Side-chain swaps in a minibinder against endoribonuclease YbeY

The starting design was a 75-residue minibinder that laid two helices across the strands and adjoining surface of its target, endoribonuclease YbeY from Gemmatimonadetes. All structures, and all gains, losses and ties described here, were computed rather than measured.

Target sequence: MTEPVPPEIRIDFPSGEDDGWRGPSEAELKAAARAALRTGRTERTERAGRAGRAPGADASAGHAGGGGAELSIAFLPPESMRALNRDYHGVDDLTDVLAFGLGEDPLVGDIYISPEAAEASARELGLDPREEVLRLLIHGVLHLLGHDHPEGEARYASPMFELQEQLLARLLAEFRGRA

Starting binder sequence: MKKKKKKIKKFLFKLFRKFLKIIDKIFDEIKKKYKGNTSDDTKKFFSFLANIYIELRVAIIRLFFKAIIKAMSSR

Structure prediction before any mutation:
């Protein structure tokens, strides 16, 4: 009897502990990552079948098969985020989330999140900073799975954005029901 | 030609993933030793080690991707 391989999800909080961390709990972060992996793979498989072969800038993202994954999620200060973004994208600007694909089958990737950027965005938009951290995590997982969006305002109408927001809304409802 | 570069890239990524796992495993063993310790001095020292580990991991990621990008575009 064959059982699916559970994802391995590593979370590194600031200062190595969740003591003093005011964002989502470790359990909430892992639940969000697992939900994004499960749903993002289903949507990716169905769209790939409709659109034919997915020629990748990175073919590793197109073959995240079987349900296995190894994710490392860490929360970084703004300086480290800026340095990563500059080296990878060639832009020396603050960014809120970065995803680095390290392999496929199983999917292996790193996701780096700026809690300072999440808090700033939430304050500007009148949103809960905890929800912004979850949104950024979901966004990073979907990128590792090969989802993408156009730049600018068109991103808010993209299938990736719709999937992201549906997942977030469902998770928040589940978290509230547990309280 | 393109096939050979793709195979080398895949191999380098696989090797890099194993290297990262070793680094992560070392930190996990350190974290285990500090689990359950309640001393304020011990907690501060662990936080210092955790920050070094994360900065090291970030530096390693940056170096690897810089090298890969340079090697792929060095023509």
């Amino acid at each position: 009897m064959t059982e699916p391989v559970p994802p391995e999800i590593r979370i590194d909080f600031p200062s190595g502990e969740d003591d003093g961390w005011r964002g989502p709990s470790e359990a909430e972060l892992k639940a969000a990552a697992r939900a994004a992996l499960r749903t993002g793979r289903t949507e990716r498989t169905e769209r790939a079948g409709r659109a034919g072969r997915a020629p990748g800038a990175d073919a590793s993202a197109g073959h995240a098969g079987g349900g296995g994954a190894e994710l490392s999620i860490a929360f970084l200060p703004p300086e480290s985020m800026r340095a990563l973004n500059r080296d990878y994208h060639g832009v020396d600007d603050l960014t809120d989330v970065l995803a680095f694909g390290l392999g496929e089958d199983p999917l292996v990737g790193d996701i780096y999140i700026s809690p300072e950027a999440a808090e700033a965005s939430a304050r500007e938009l009148g949103l809960d900073p905890r929800e912004e951290v979850l949104r950024l995590l979901i966004h990073g997982v979907l990128h590792l799975l090969g989802h993408d969006h156009p730049e600018g305002e068109a991103r808010y109408a993209s299938p990736m954005f719709e999937l992201q927001e549906q997942l977030l809304a469902r998770l928040l409802a589940e978290f509230r029901g547990r309280a | 030609m393109k096939k050979k570069k793709k195979k080398i890239k895949k191999f380098l990524f696989k090797l890099f993933r194993k290297f990262l796992k070793i680094i992560d495993k070392i930190f996990d063993e350190i974290k285990k030793k500090y689990k359950g310790n309640t001393s304020d001095d011990t907690k501060k020292f662990f936080s210092f080690l955790a920050n070094i580990y994360i900065e090291l991991r970030v530096a390693i990621i940056r170096l690897f991707f810089k090298a890969i990008i340079k090697a792929m575009s060095s023509r």

On the binder's first helix, F13, F16 and R17 rested on target L102, while K21 and D28 formed salt bridges with target E70 and R10. On its second helix, R57 paired with target D110, and V58, I61 and F65 covered a hydrophobic patch comprising target L76, L84, Y88, F100 and L102. Each variant was built from, and compared with, the best design so far, called the reference. Swaps always denote binder residues.

F13W with F65I was predicted to be neutral. The tryptophan hydrogen-bonded to the backbone of target L102, while the isoleucine kept target Y88 and F100 but no longer reached L102. Gains and losses may have cancelled, and the starting design remained the reference.

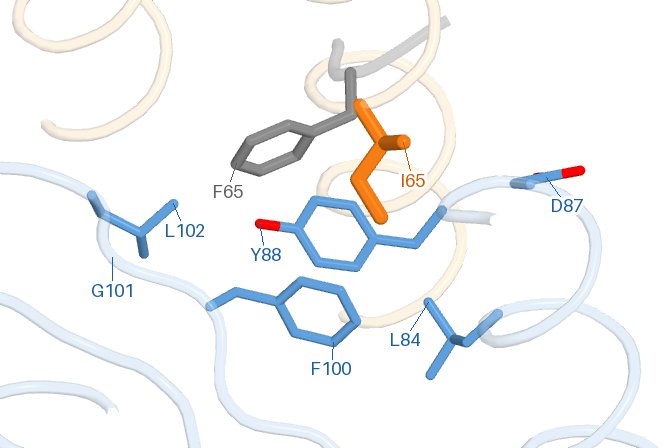
F65I near target Y88, F100 and L102, with the old side chain gray, the new one orange and target residues blue. The close-ups each come from a single predicted structure, whose polar contacts are dashed; the description keeps to bonds found in a majority of the models.

F64Y was predicted to strengthen binding. The phenylalanine had made no stable contact, whereas the tyrosine lay against target L102 and hydrogen-bonded to its backbone. A ring bearing a hydroxyl plausibly suits a strand that offers both a greasy side chain and polar backbone groups. This variant became the reference.

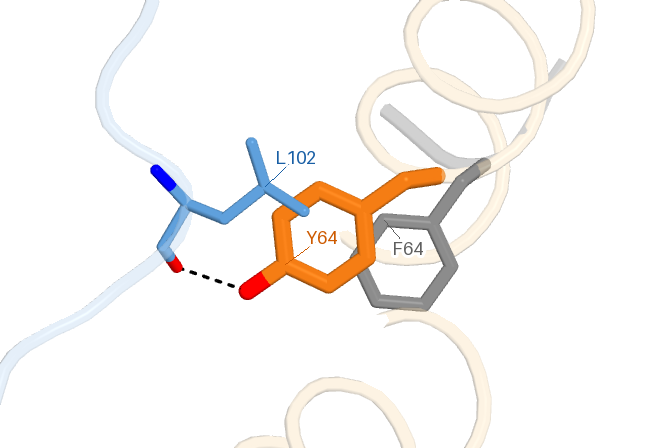
F64Y beside target L102, with the old binder overlaid on the new pose.

With K43I and I54L, computed binding went down, and neither swap was kept. Position 43 lost its salt bridge to target D19, while leucine at 54 touched target D12 as isoleucine had. Either the missing charge or the altered branching could have been responsible.

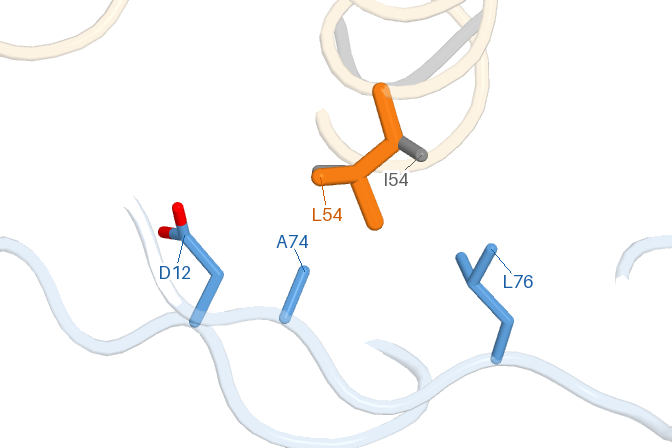
I54L near target D12, A74 and L76.

K31T with I61L gave a far poorer predicted binder. The threonine removed a positive charge near target R10, which would ordinarily help. The leucine kept target L102 but traded F100 and D110 for Y112 and a main-chain hydrogen bond to Y88. Isoleucine's shape may fit this patch better, though that swap was not tested alone. Both were discarded.

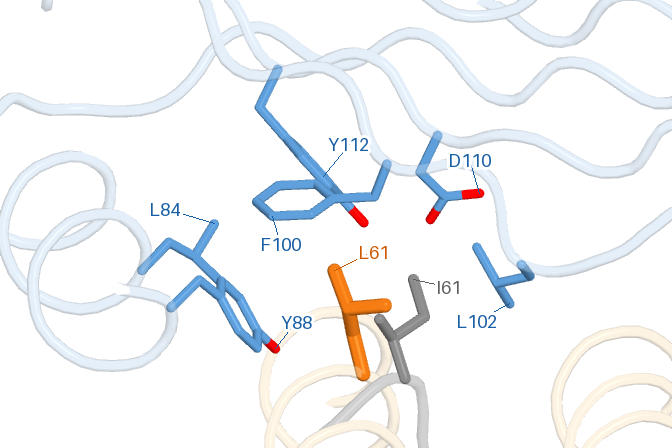
I61L among target Y88, F100, L102, D110 and Y112.

A50L with R62M ranked better and became the reference. Alanine had only grazed target S15 and G16, whereas leucine reached target D12 and P14. Methionine gave up arginine's salt bridge with target D87 but lay against both Y88 and F100, as suits a flexible nonpolar chain. Binder N51 gained a hydrogen bond to target S80, and binder Y64 lost its bond to the target backbone.

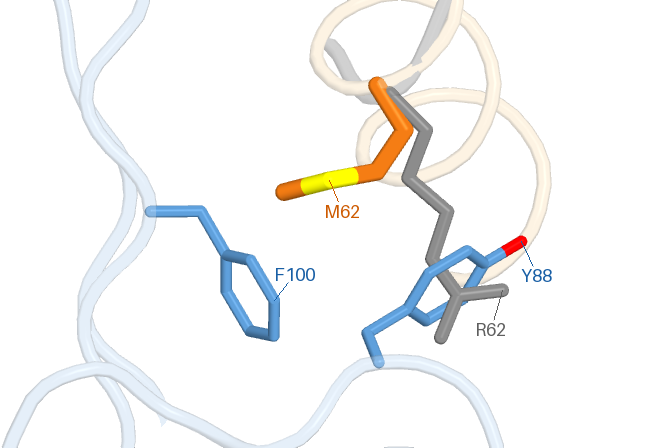
R62M near target Y88 and F100, with the old binder overlaid on the new pose.

I54W, E55Q and R57K together were predicted to be strongly deleterious. The pose shifted: tryptophan kept target L76 but left A74 and Y112, and lysine paired with target D12 instead of D110. Crowding and the lost arginine bridge probably outweighed any relief from removing binder E55's charge near target D87. The reference was unchanged.

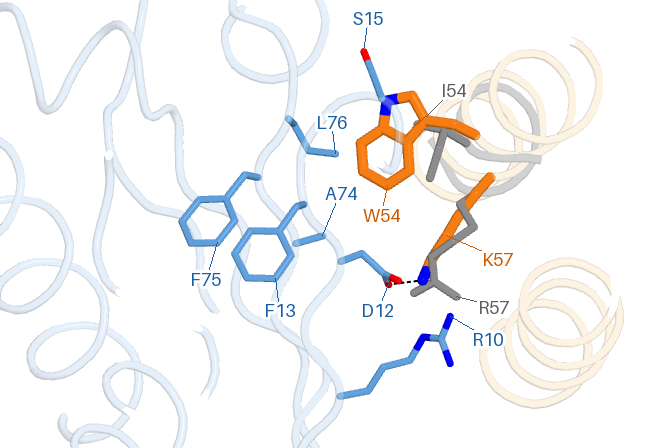
I54W and R57K near target R10, D12, A74 and L76, with the old binder overlaid on the new pose.

The combination of T38H, I54V and F65Q was predicted to be beneficial. Position 38 made no lasting contact before or after, and the smaller valine still touched target L76 and Y112. Where phenylalanine had merely leaned on target G101, glutamine hydrogen-bonded to the backbone of G101 and L102. An amide suits exposed backbone, but its share of the gain was not isolated. All three swaps entered the reference.

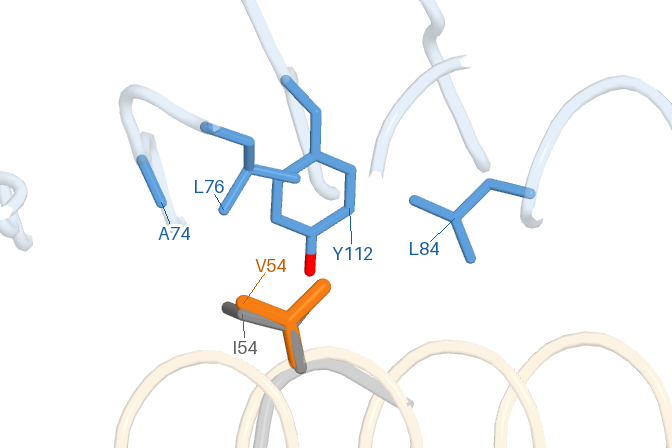
I54V near target A74, L76, L84 and Y112.

V58W alone sent computed binding sharply down and was dropped. Valine had nestled among target L84, Y88, F100 and Y112. Tryptophan touched target D87 but lost both tyrosines, and binder Q65 lost its bond to target L102. The site appeared too tight for so large a ring.

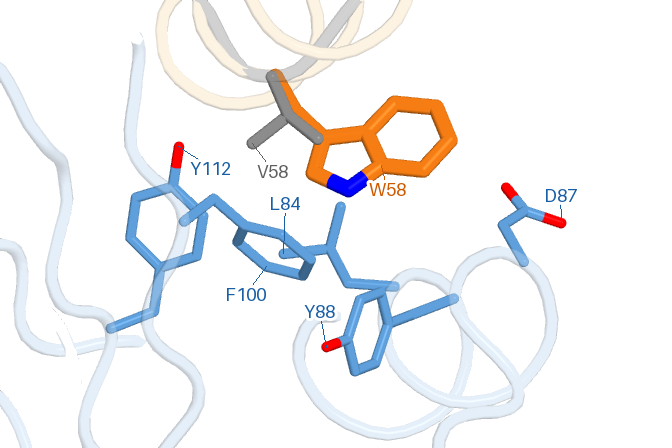
V58W among target L84, D87, Y88, F100 and Y112.

F13Y with F27Y left predicted binding about the same. Tyrosine at 13 stayed on target L102 and V108 and added hydrogen bonds to the backbone of target G103, E104 and P106, while tyrosine at 27 reached target D12. Bonds at an exposed loop may do little more than replace those made with water. The reference stood.

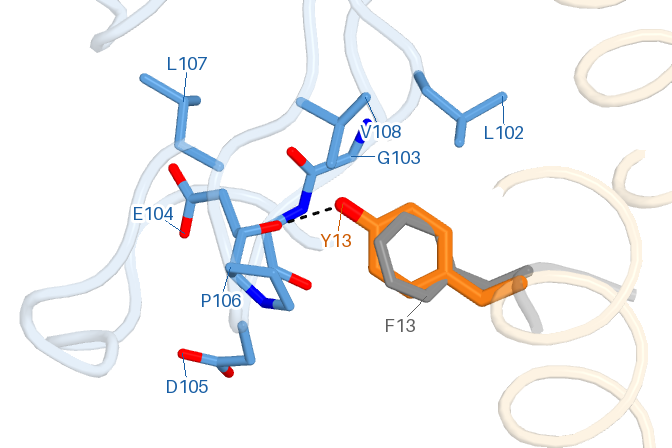
F13Y beside the target segment from L102 to V108.

K43E, F46M and S47A were jointly predicted to be neutral and were not adopted. The binder lost its salt bridge to target D19, its ring packing on target P14 through G16, and its hydrogen bond to the P14 backbone. This loop seemed dispensable, although new contacts from binder F16 and R17 to target L102 may have compensated.

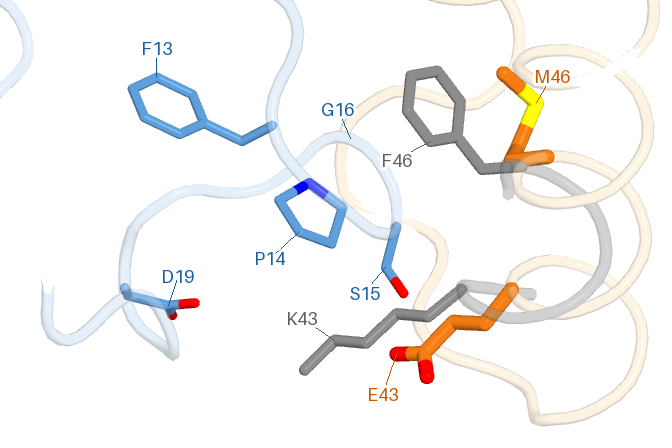
F46M and K43E near target P14, S15, G16 and D19.

K35E, K43L and R57M gave a much poorer predicted binder, for which no reliable pose emerged. In the reference, which was retained, binder K35 only brushed target E17, K43 paired with target D19, and R57 paired with target D110. Since the K43 bridge had just proved expendable, the uncharged methionine at 57 was the likeliest cause.

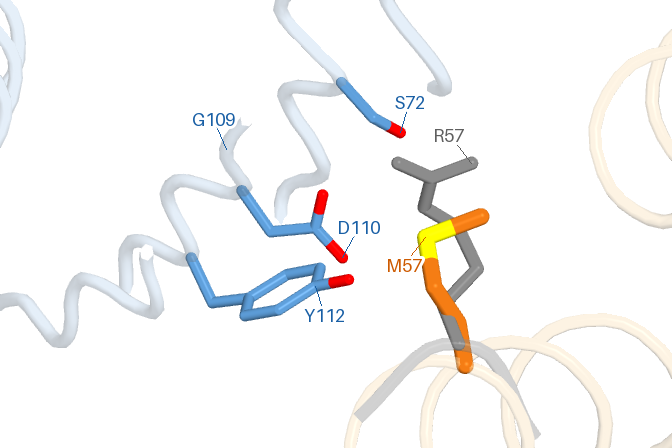
R57M near target S72, D110 and Y112, with the variant overlaid on the earlier design's pose.

F13V with V54W was predicted to weaken binding greatly, and both were set aside. Valine at 13 scarcely reached the target L102 region that phenylalanine had covered. Tryptophan at 54 touched target A74, L76 and Y112, but binder L50, R57 and Q65 each lost contact with a partner. Too little bulk at one site and too much at the other could both have contributed.

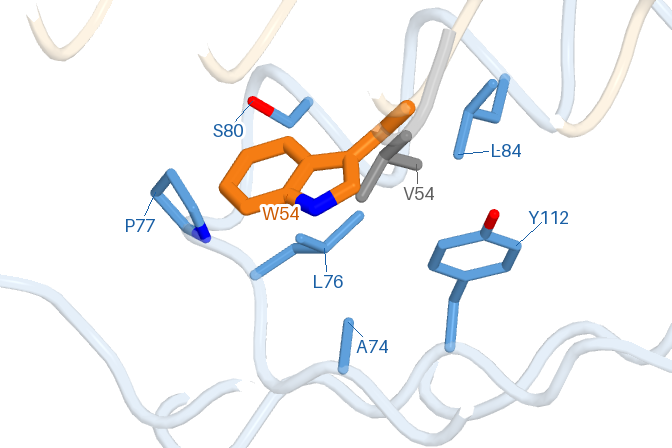
V54W near target A74, L76 and Y112.

A59S made no appreciable difference to computed binding. Serine formed a hydrogen bond to target Y88, which alanine had hardly touched, but this peripheral bond apparently added little. The reference kept its alanine.

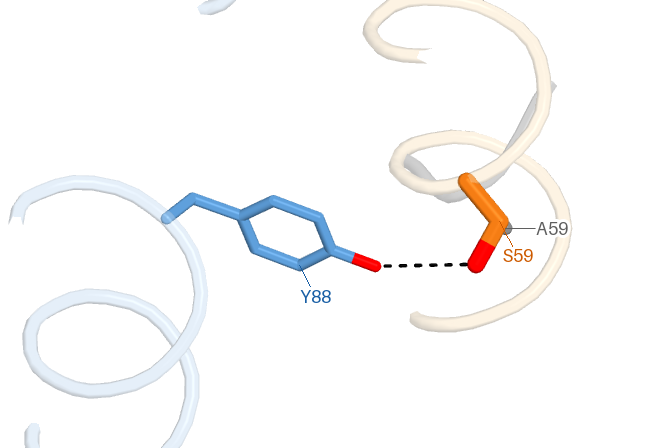
A59S beside target Y88.

F16L with F27I ranked worse and was not carried forward. Leucine made firmer contact with target L102, while isoleucine only skimmed target R10. Binder D24 lost its salt bridge to R10, but that had also happened in a neutral variant, so the contacts did not clearly explain the decline.

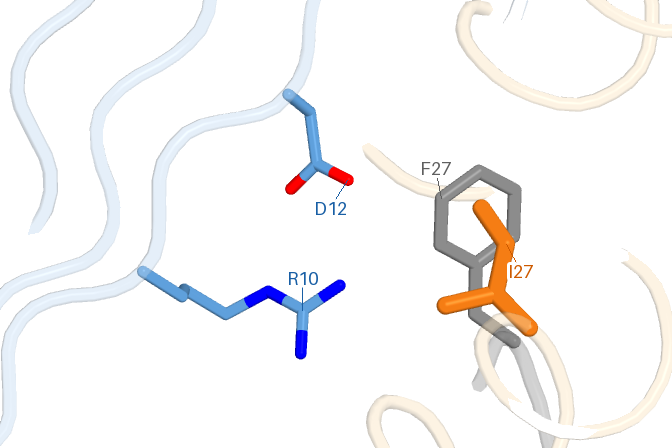
F27I near target R10 and D12.

I52A was predicted to be neutral. Neither side chain made a lasting contact with the target, consistent with a position outside the interface, and the reference did not change.

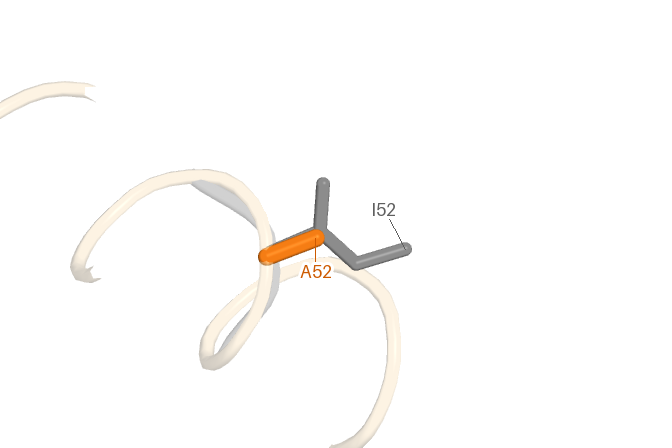
I52A, with no target residue close enough to be drawn.

The reversion M62R ranked about level with the reference, which kept methionine. Arginine also lay on target Y88 and F100 and hydrogen-bonded to the Y88 backbone, while binder Q65 lost its bond to target L102. Either long side chain seemed to serve, hinting that A50L had supplied much of their earlier joint gain.

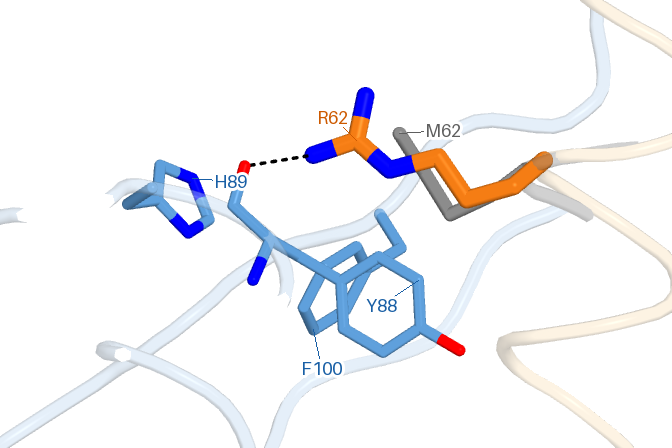
M62R near target Y88, H89 and F100.

With S47W, R57E and M62R, computed binding fell, and the variant was rejected. Tryptophan exchanged serine's bond to the target P14 backbone for packing on target P77, and arginine at 62 stayed on target Y88. Glutamate at 57 put a negative charge beside target D110. With M62R neutral alone, repulsion in place of a salt bridge was a plausible explanation.

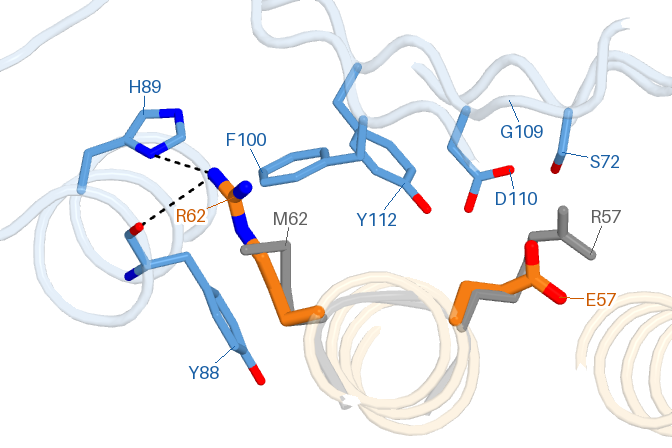
R57E and M62R near target S72, Y88, F100 and D110.

K21A with R57E was predicted to be strongly deleterious. Alanine lost the salt bridges to target E8 and E70, glutamate made no stable contact in place of the bridge to target D110, and the pose shifted. Removing both positive charges probably unmoored the binder from these acidic strands. Neither swap was retained.

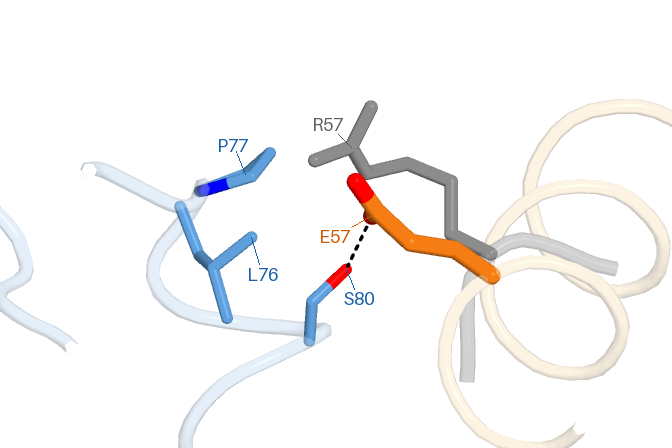
R57E near target L76, P77 and S80, with the old binder overlaid on the new pose.

The best design overall carried T38H, A50L, I54V, R62M, F64Y and F65Q. It was a far better predicted binder than the starting design, and its interface was modelled with confidence.

Final binder sequence: MKKKKKKIKKFLFKLFRKFLKIIDKIFDEIKKKYKGNHSDDTKKFFSFLLNIYVELRVAIIMLYQKAIIKAMSSR

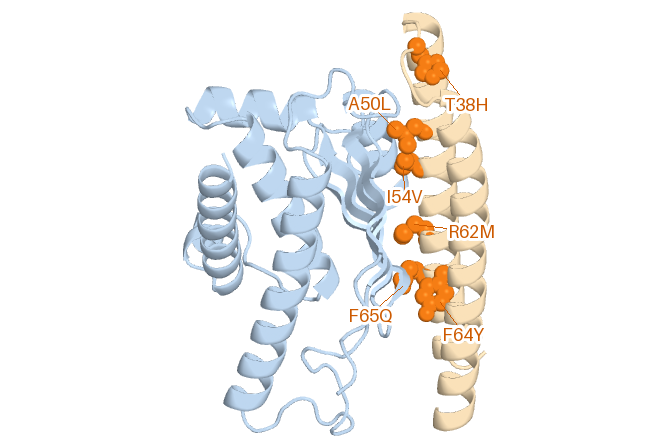
The whole final complex, with the target pale blue, the binder pale orange and side chains that differ from the start as orange spheres.

The predictions favored a binder with compact, branched side chains at the centre of the interface: valine at 54 on target L76 and Y112, valine at 58 among target L84, Y88, F100 and Y112, and isoleucine at 61 on target F100 and L102. Around these, they favored leucine at 50 against target D12, methionine or arginine at 62, and an aromatic ring at 13. Tyrosine at 64 and glutamine at 65 suited target L102 and its exposed backbone. Charges were best matched to the target's strands, with binder R57 facing D110, K21 facing E8 and E70, and D24 and D28 facing R10.

The changes to avoid were tryptophan at 54 or 58 and any tested replacement of R57, even lysine, with leucine at 61 and valine at 13 also suspect. Of these, only V58W was tested alone. Extra hydrogen bonds at the rim, from binder positions 13 and 59, brought no predicted gain.